Engineer: How does a small helical protein cover a patch of hydrophobic side chains that has positive charges beside it? That is the problem posed by this site on the toxin CcdB.

The target sequence is: MARFEVYANPGKSKANAPYLVDVQSDFLDGLTIRVVVPLIRADSFPPGKLPADFTPSFEIAGVTCLMHPAFIASAPLNELGPSIGSLREHRDKITASLDRLLGGY

The starting minibinder, 93 residues long, is: MSEELVARILEELVDNVHNEEAQRAIYLRYGFSPSFAEEMVKGSKSPIVLFAKYKAMPPDSKDAQEKREFLLISFELEIEMQGEVDAEEAANQ

Structure prediction before any mutation:
């Protein structure tokens, strides 16, 4: 597991949020939890409703998803699904989204 | 659901962010089912905590206003998605 890794979401919300992106600093490796943000299917809500600077979009396994930082949470390692890839190439967009909502900027 | 109703619910939850029994009672009073209330109470507290923090910022902060507006939209979406989950679970009975 590493920062920007994408896990399948095994929870009840997987129909709308099939994936979780790992946003935890690699400095914090070794914890028994990961800090994750849900990737929500873009077709789960009206287009243009959410500002793009808060909710960047990514294509994951053929599905267009929006990263929703408002639902940032910790998850125990055993409650994450399998890793299906990484969004590390998009780290600037992910970090900008987190800073936009959570940072002093 | 109207933006005004969503805001009213979220503000009541903010006043009770560390009291899950009160949060559950709030959802029930607004007409949500017990299973809906339980799932929302079990969920992420981030929208409630973040809304409280940005509501406490100076009232003329444009940035805090934009963040609060985003959080209200996000909370409305969470209500809609949880309503779909609850309906789906009832149908699978």
């Amino acid at each position: 597991m590493a920062r920007f890794e994408v896990y399948a979401n095994p929870g009840k919300s997987k129909a709308n949020a099939p994936y979780l992106v790992d946003v935890q600093s690699d400095f914090l490796d070794g914890l028994t939890i990961r800090v994750v943000v849900p990737l929500i299917r873009a077709d789960s809500f009206p287009p243009g409703k959410l500002p793009a600077d808060f909710t960047p979009s990514f294509e994951i396994a053929g599905v267009t998803c929006l990263m929703h930082p408002a639902f940032i949470a910790s998850a125990p390692l055993n409650e994450l699904g399998p890793s299906i890839g990484s969004l590390r190439e998009h780290r600037d967009k992910i970090t900008a989204s987190l800073d936009r909502l959570l940072g002093g900027y | 659901m109207s933006e005004e109703l969503v805001a009213r619910i979220l503000e009541e939850l903010v006043d009770n962010v560390h009291n899950e029994e009160a949060q559950r009672a709030i959802y029930l009073r607004y007409g949500f089912s017990p299973s809906f209330a339980e799932e929302m109470v079990k969920g992420s507290k981030s929208p409630i905590v973040l809304f409280a923090k940005y509501k406490a910022m100076p009232p003329d902060s444009k940035d805090a206003q934009e963040k609060r507006e985003f959080l209200l939209i996000s909370f409305e979406l969470e209500i809609e998605m949880q309503g779909e989950v609850d309906a789906e679970e009832a149908a699978n009975q």

Analyst: All the structures and binding effects here are computed predictions, with no laboratory measurement behind them. The binder uses its third and fourth helices to cover the target's Phe45, Phe54, Phe71 and Leu101, while its acidic residues pair with the target's Lys12 and Arg100. Each round mutates the incumbent, the best design so far.

Engineer: What comes of p.Lys67Arg with p.Phe70Tyr, both in helix 4?

Analyst: The calculation favors the pair, which gives a new incumbent. Lys67 hydrogen-bonds to the backbone of target Gly103, whereas arginine, with more donors, also reaches the backbones of Arg100 and Leu101 and lies against Tyr105. Binder Tyr70 keeps the phenylalanine's neighbors, and binder Tyr54 and Met57 gain contact with target Tyr105. The added hydrogen bonds may help, but neither mutation is tested alone.

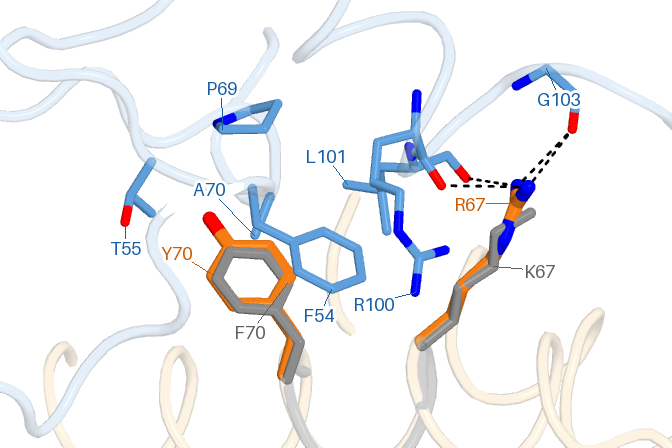
Close-up of p.Lys67Arg and p.Phe70Tyr, with old side chains gray, new ones orange, and target residues including Phe54, Arg100 and Leu101 blue. These views use one predicted model apiece and draw its polar contacts as dashes; the text goes by what most predictions agree on, which may be fewer bonds.

Engineer: And p.Ile73Phe, further along that helix?

Analyst: It is predicted to strengthen binding and is carried forward. Isoleucine touches target Lys49, while the ring instead meets the target's Phe45, Pro46, Pro47 and Leu50. Covering this nonpolar loop probably outweighs the losses elsewhere, including the hydrogen bond from binder Ser44 to the backbone of target Ile72.

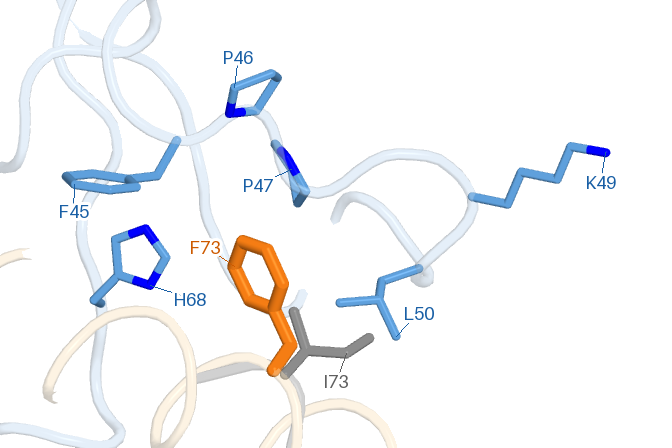
p.Ile73Phe beside target Phe45, Pro46, Pro47, Lys49 and Leu50.

Engineer: How do p.Leu71Trp and p.Leu77Asn fare together in helix 4?

Analyst: They are strongly disfavored by the calculation. In the incumbent, Leu71 rests on target Leu101, and Leu77 on target Ile40, Phe45 and Phe71. The variant cannot be placed reliably, so crowding by tryptophan and loss of hydrophobic contact with asparagine are only possibilities.

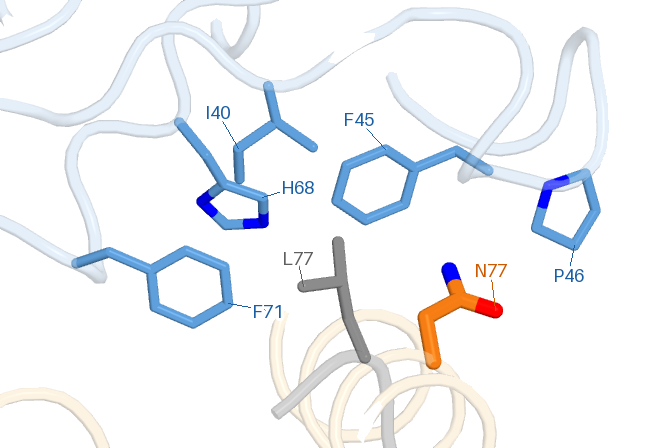
p.Leu77Asn with target Ile40, Phe45 and Phe71.

Engineer: What about p.Pro47Ile, in the binder's helix 3?

Analyst: The calculation favors it, and it joins the incumbent. Both side chains touch target Phe71. Elsewhere, binder Phe73 gains target His68 and binder Met81 gains target Ile40, while binder Glu39 loses a salt bridge and Ser46 a hydrogen bond. Isoleucine may let the helices settle better, though its own contacts do not explain the gain.

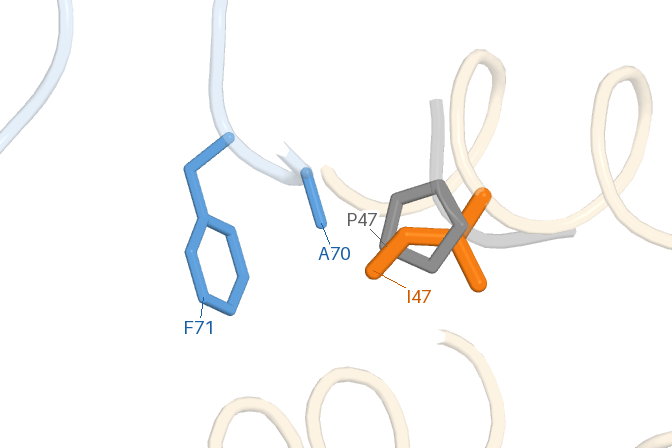
p.Pro47Ile next to target Ala70 and Phe71.

Engineer: Suppose helix 4 takes p.Leu71Ala and p.Glu80Trp?

Analyst: Binding is predicted to weaken greatly. The original leucine touches target Leu101 and the glutamate target Phe45, but the variant has no dependable arrangement to compare. Both rounds that replace binder Leu71 go badly, hinting that it matters, although each includes another mutation.

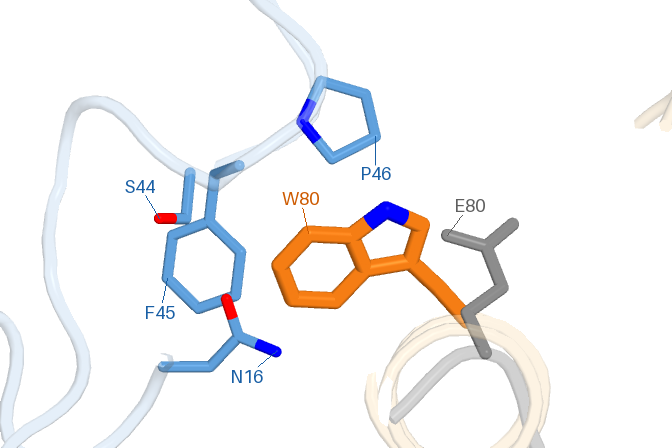
p.Glu80Trp near target Asn16, Ser44, Phe45 and Pro46.

Engineer: What does p.Leu77His do by itself?

Analyst: The calculation strongly disfavors it. Histidine keeps target Phe45 and hydrogen-bonds to the backbone of target Ser44, but gives up Ile40 and Phe71. Binder Phe73 also loses the target's Pro46 and Pro47. A new polar contact seems poor payment for that hydrophobic packing.

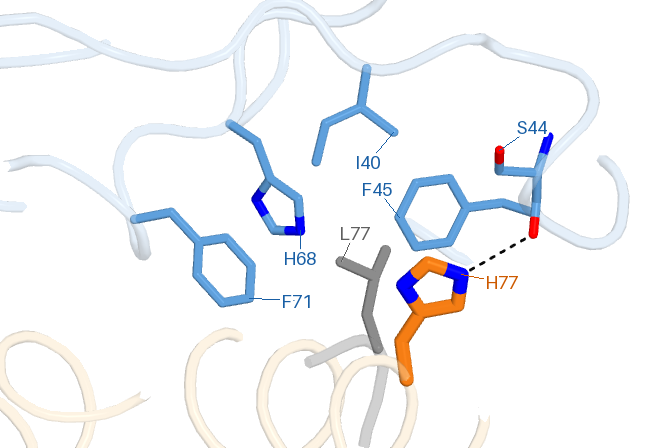
p.Leu77His among target Ile40, Ser44, Phe45 and Phe71.

Engineer: And p.Leu77Tyr?

Analyst: This is predicted to weaken binding, though less severely, so leucine stays. Tyrosine retains the target's Ile40, Phe45 and Phe71, yet binder Phe73 again loses the prolines, and binder Glu66 loses target Phe54. I infer that a ring here disturbs the neighboring fit even when its own partners remain.

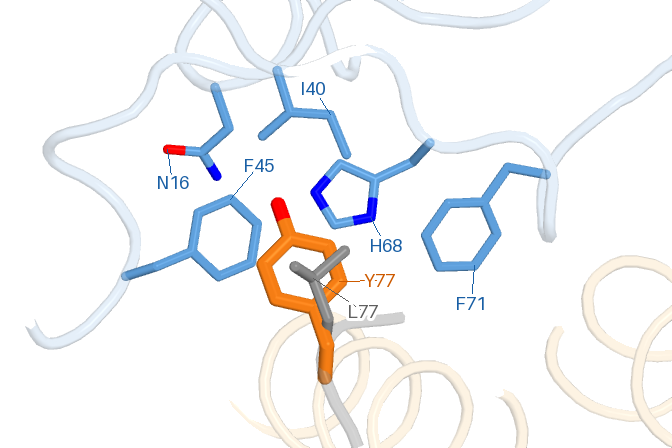
p.Leu77Tyr with target Ile40, Phe45, His68 and Phe71.

Engineer: How about p.Ser46Asp in helix 3 with p.Val85Leu in helix 4?

Analyst: That combination is heavily disfavored by the calculation. In the incumbent, Ser46 only grazes target Ala70, and Val85 lies against target Lys12. No trustworthy complex emerges for the variant. A carboxylate near nonpolar surface could be costly to strip of water, but the two mutations' effects cannot be separated.

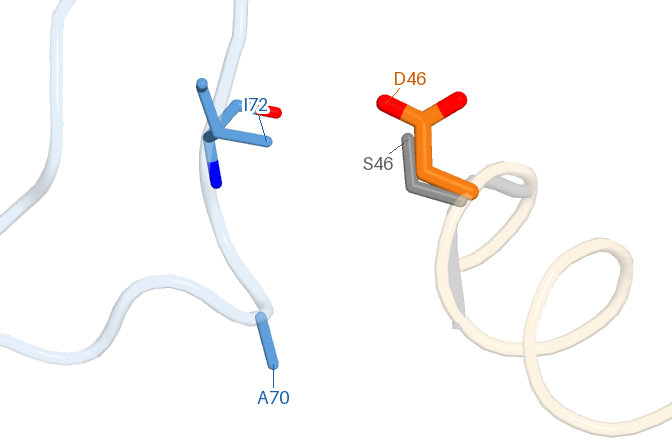
p.Ser46Asp near target Ala70 and Ile72, with the variant laid onto the earlier design's pose.

Engineer: What happens with p.Leu50Tyr in helix 3 and p.Met81Asn in helix 4?

Analyst: Together they are predicted to weaken binding sharply. Binder Leu50 touches the target's Leu101 and Leu102, and tyrosine keeps only Leu102. Binder Met81 spans the target's Asn16, Ile40 and Phe45, whereas asparagine just hydrogen-bonds to Asn16. Both shed nonpolar contact, so either could be responsible.

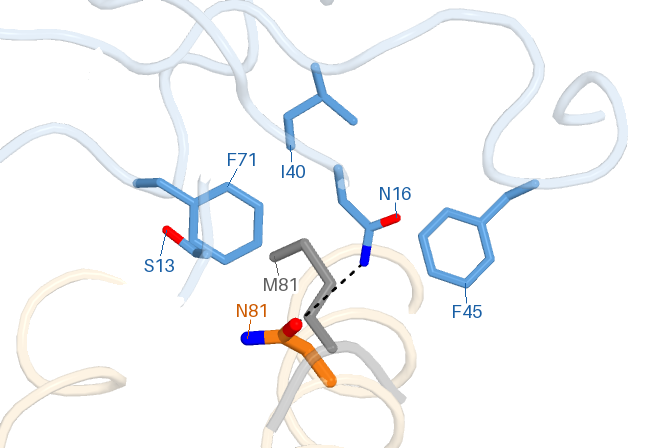
p.Met81Asn beside target Asn16, Ile40 and Phe45.

Engineer: Where does p.Val85Ile leave things?

Analyst: Predicted binding is about the same, and the incumbent stands. Isoleucine keeps target Lys12 and adds Ser13, while binder Met81 loses target Ile40. The gain and loss may offset each other.

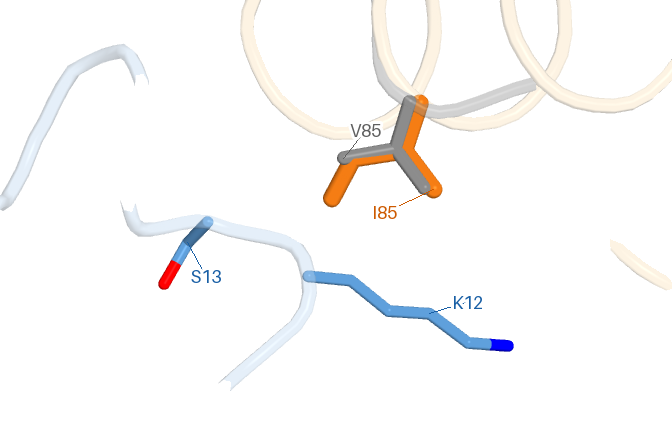
p.Val85Ile with target Lys12 and Ser13.

Engineer: What is the verdict on p.Ile47His plus p.Met81Ala?

Analyst: The calculation disfavors them by a wide margin. The incumbent's Ile47 covers target Phe71, and its Met81 reaches target Asn16, Ile40 and Phe45. The variant's placement is too uncertain to read contacts from. Histidine is more polar and alanine much shorter, so either might undo hydrophobic packing.

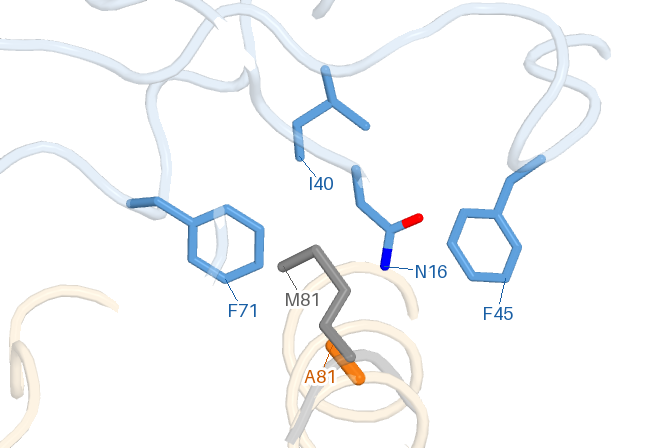
p.Met81Ala near target Asn16, Ile40, Phe45 and Phe71.

Engineer: And p.Ile47Phe alone?

Analyst: It is predicted to weaken binding. Unlike isoleucine on target Phe71, the ring finds no consistent partner, and binder Phe73 loses target Pro46. Shape appears to count here as well as hydrophobicity.

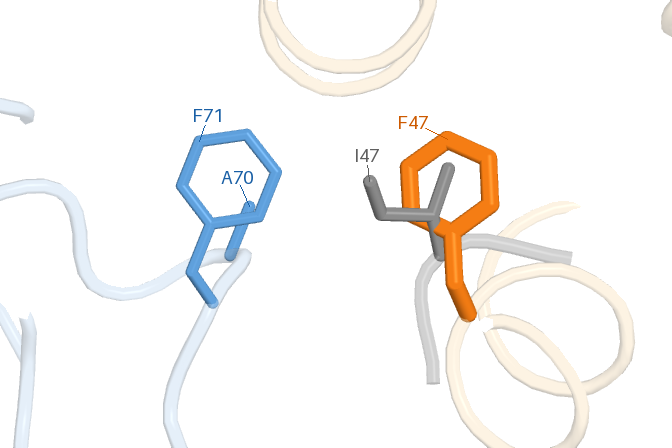
p.Ile47Phe with target Ala70 and Phe71.

Engineer: What does the neighboring p.Ser46Phe do?

Analyst: The calculation has no clear preference, so serine stays. In place of a glancing contact with target Ala70, the ring lies on the target's Ile72 and Leu102. The contacts do not explain why that brings no benefit.

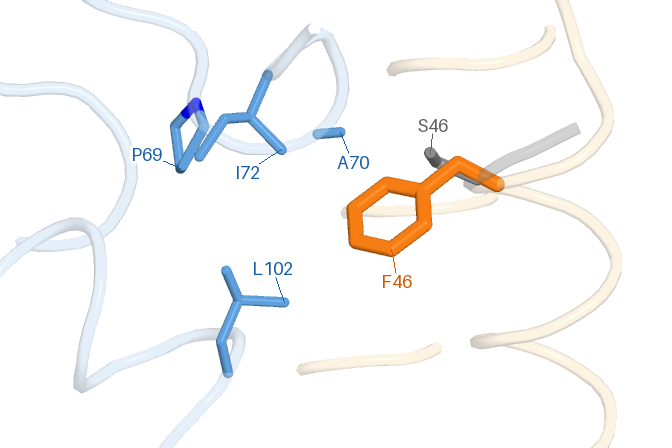
p.Ser46Phe beside target Ala70, Ile72 and Leu102.

Engineer: How does p.Glu69Asn in helix 4 compare?

Analyst: It leaves predicted binding essentially unchanged and is not kept. Both side chains merely brush target Leu50, suggesting that this charge contributes little.

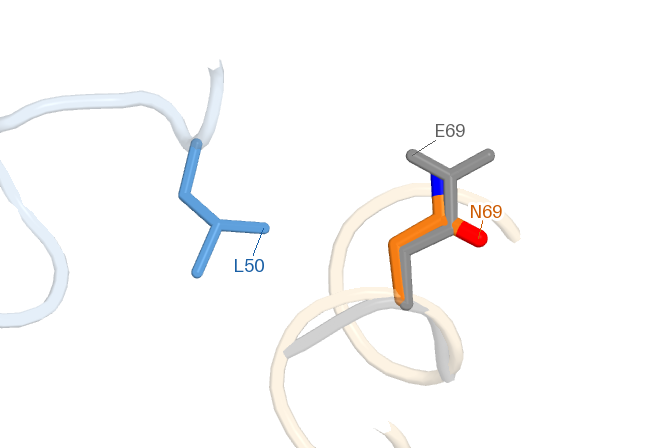
p.Glu69Asn near target Leu50.

Engineer: What about p.Glu78Gln with p.Glu84Asp, on the same helix?

Analyst: They are neither favored nor disfavored by the calculation, so the incumbent remains. Glutamine still rests on target Phe71 and aspartate still hydrogen-bonds to target Asn16, although binder Leu50 loses target Leu101. These similar side chains apparently do the same jobs.

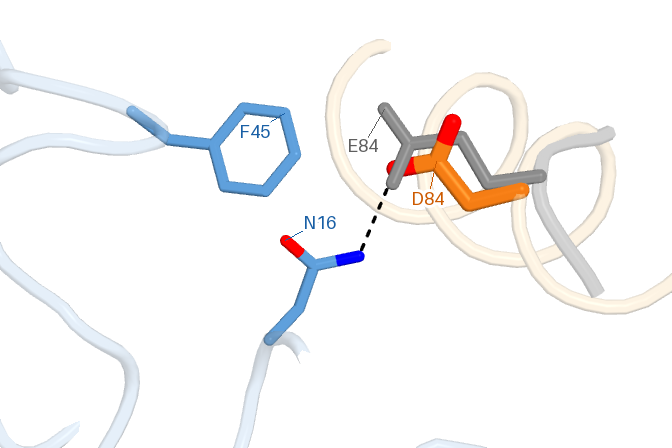
p.Glu84Asp with target Asn16 and Phe45.

Engineer: And p.Ser74Ala, also in helix 4?

Analyst: Predicted binding holds about level, and the mutation is not adopted. Alanine touches target Phe71 as serine does, so the hydroxyl seems dispensable.

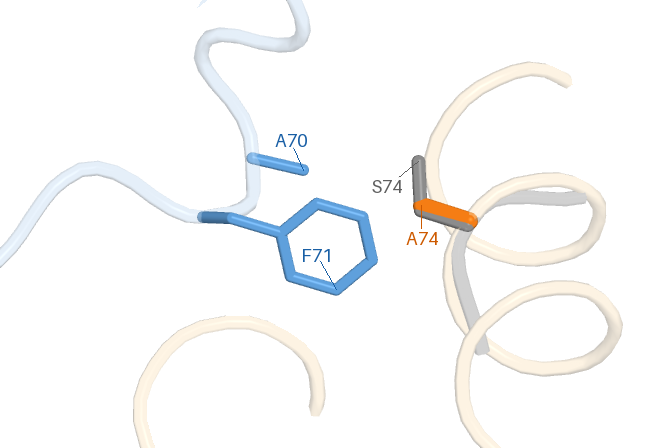
p.Ser74Ala next to target Ala70 and Phe71.

Engineer: What comes of p.Glu69Val?

Analyst: The calculation disfavors it, so glutamate stays. Either residue scarcely reaches target Leu50, but with valine, binder Phe73 loses target Pro46. Since asparagine is tolerated, losing the charge is an unlikely cause. Valine's branching near the backbone might perturb the helix, but the contacts leave that open.

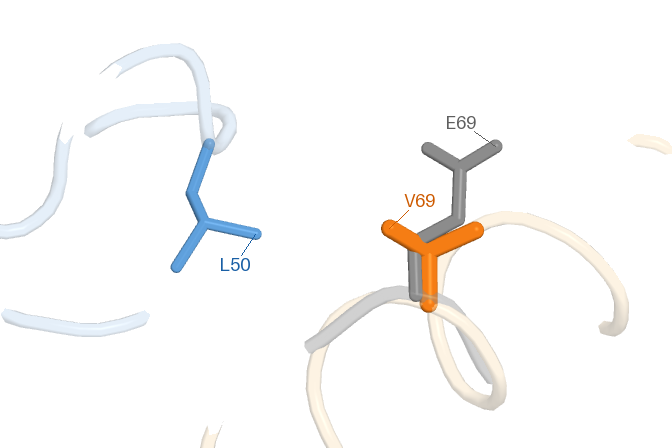
p.Glu69Val near target Leu50.

Engineer: Which design comes out on top?

Analyst: The one carrying p.Pro47Ile, p.Lys67Arg, p.Phe70Tyr and p.Ile73Phe. The calculation strongly favors it over the start, and its interface is predicted with confidence.

Its sequence is: MSEELVARILEELVDNVHNEEAQRAIYLRYGFSPSFAEEMVKGSKSIIVLFAKYKAMPPDSKDAQERREYLLFSFELEIEMQGEVDAEEAANQ

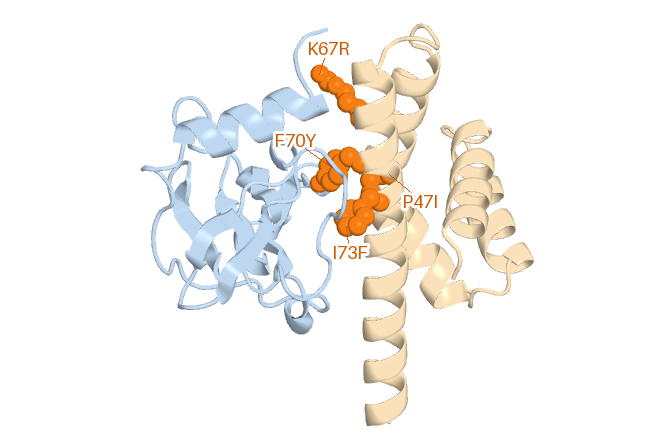
The whole final complex, with the target pale blue, the binder pale orange, and side chains that differ from the start as orange spheres.

Engineer: So what does this target want from a binder?

Analyst: The predictions favor a closely fitted hydrophobic face. On binder helix 4, that means an aromatic ring at 73 for the target loop from Phe45 to Leu50, and leucine at 77 for the target's Ile40, Phe45 and Phe71. On helix 3, isoleucine at 47 is preferred to proline or phenylalanine. Binder Arg67 and Tyr70 are favored as a pair, with arginine bonding to the backbone near the target's C-terminus and tyrosine sitting among target Phe54, Pro69 and Leu101.

The binder's Leu50, Leu71 and Met81 look worth keeping, though that evidence comes only from paired mutations. Around this core, binder Asp63 and Glu66 form salt bridges with target Arg100, and binder Glu89 with target Lys12, none of them tested by mutation. Binder positions 74, 78, 84 and 85 accept certain conservative changes without predicted gain.

The predictions argue against histidine or tyrosine at 77, phenylalanine at 47, valine at 69 and, less certainly, aspartate at 46. More broadly, they disfavor trading hydrophobic packing at this site for an isolated hydrogen bond.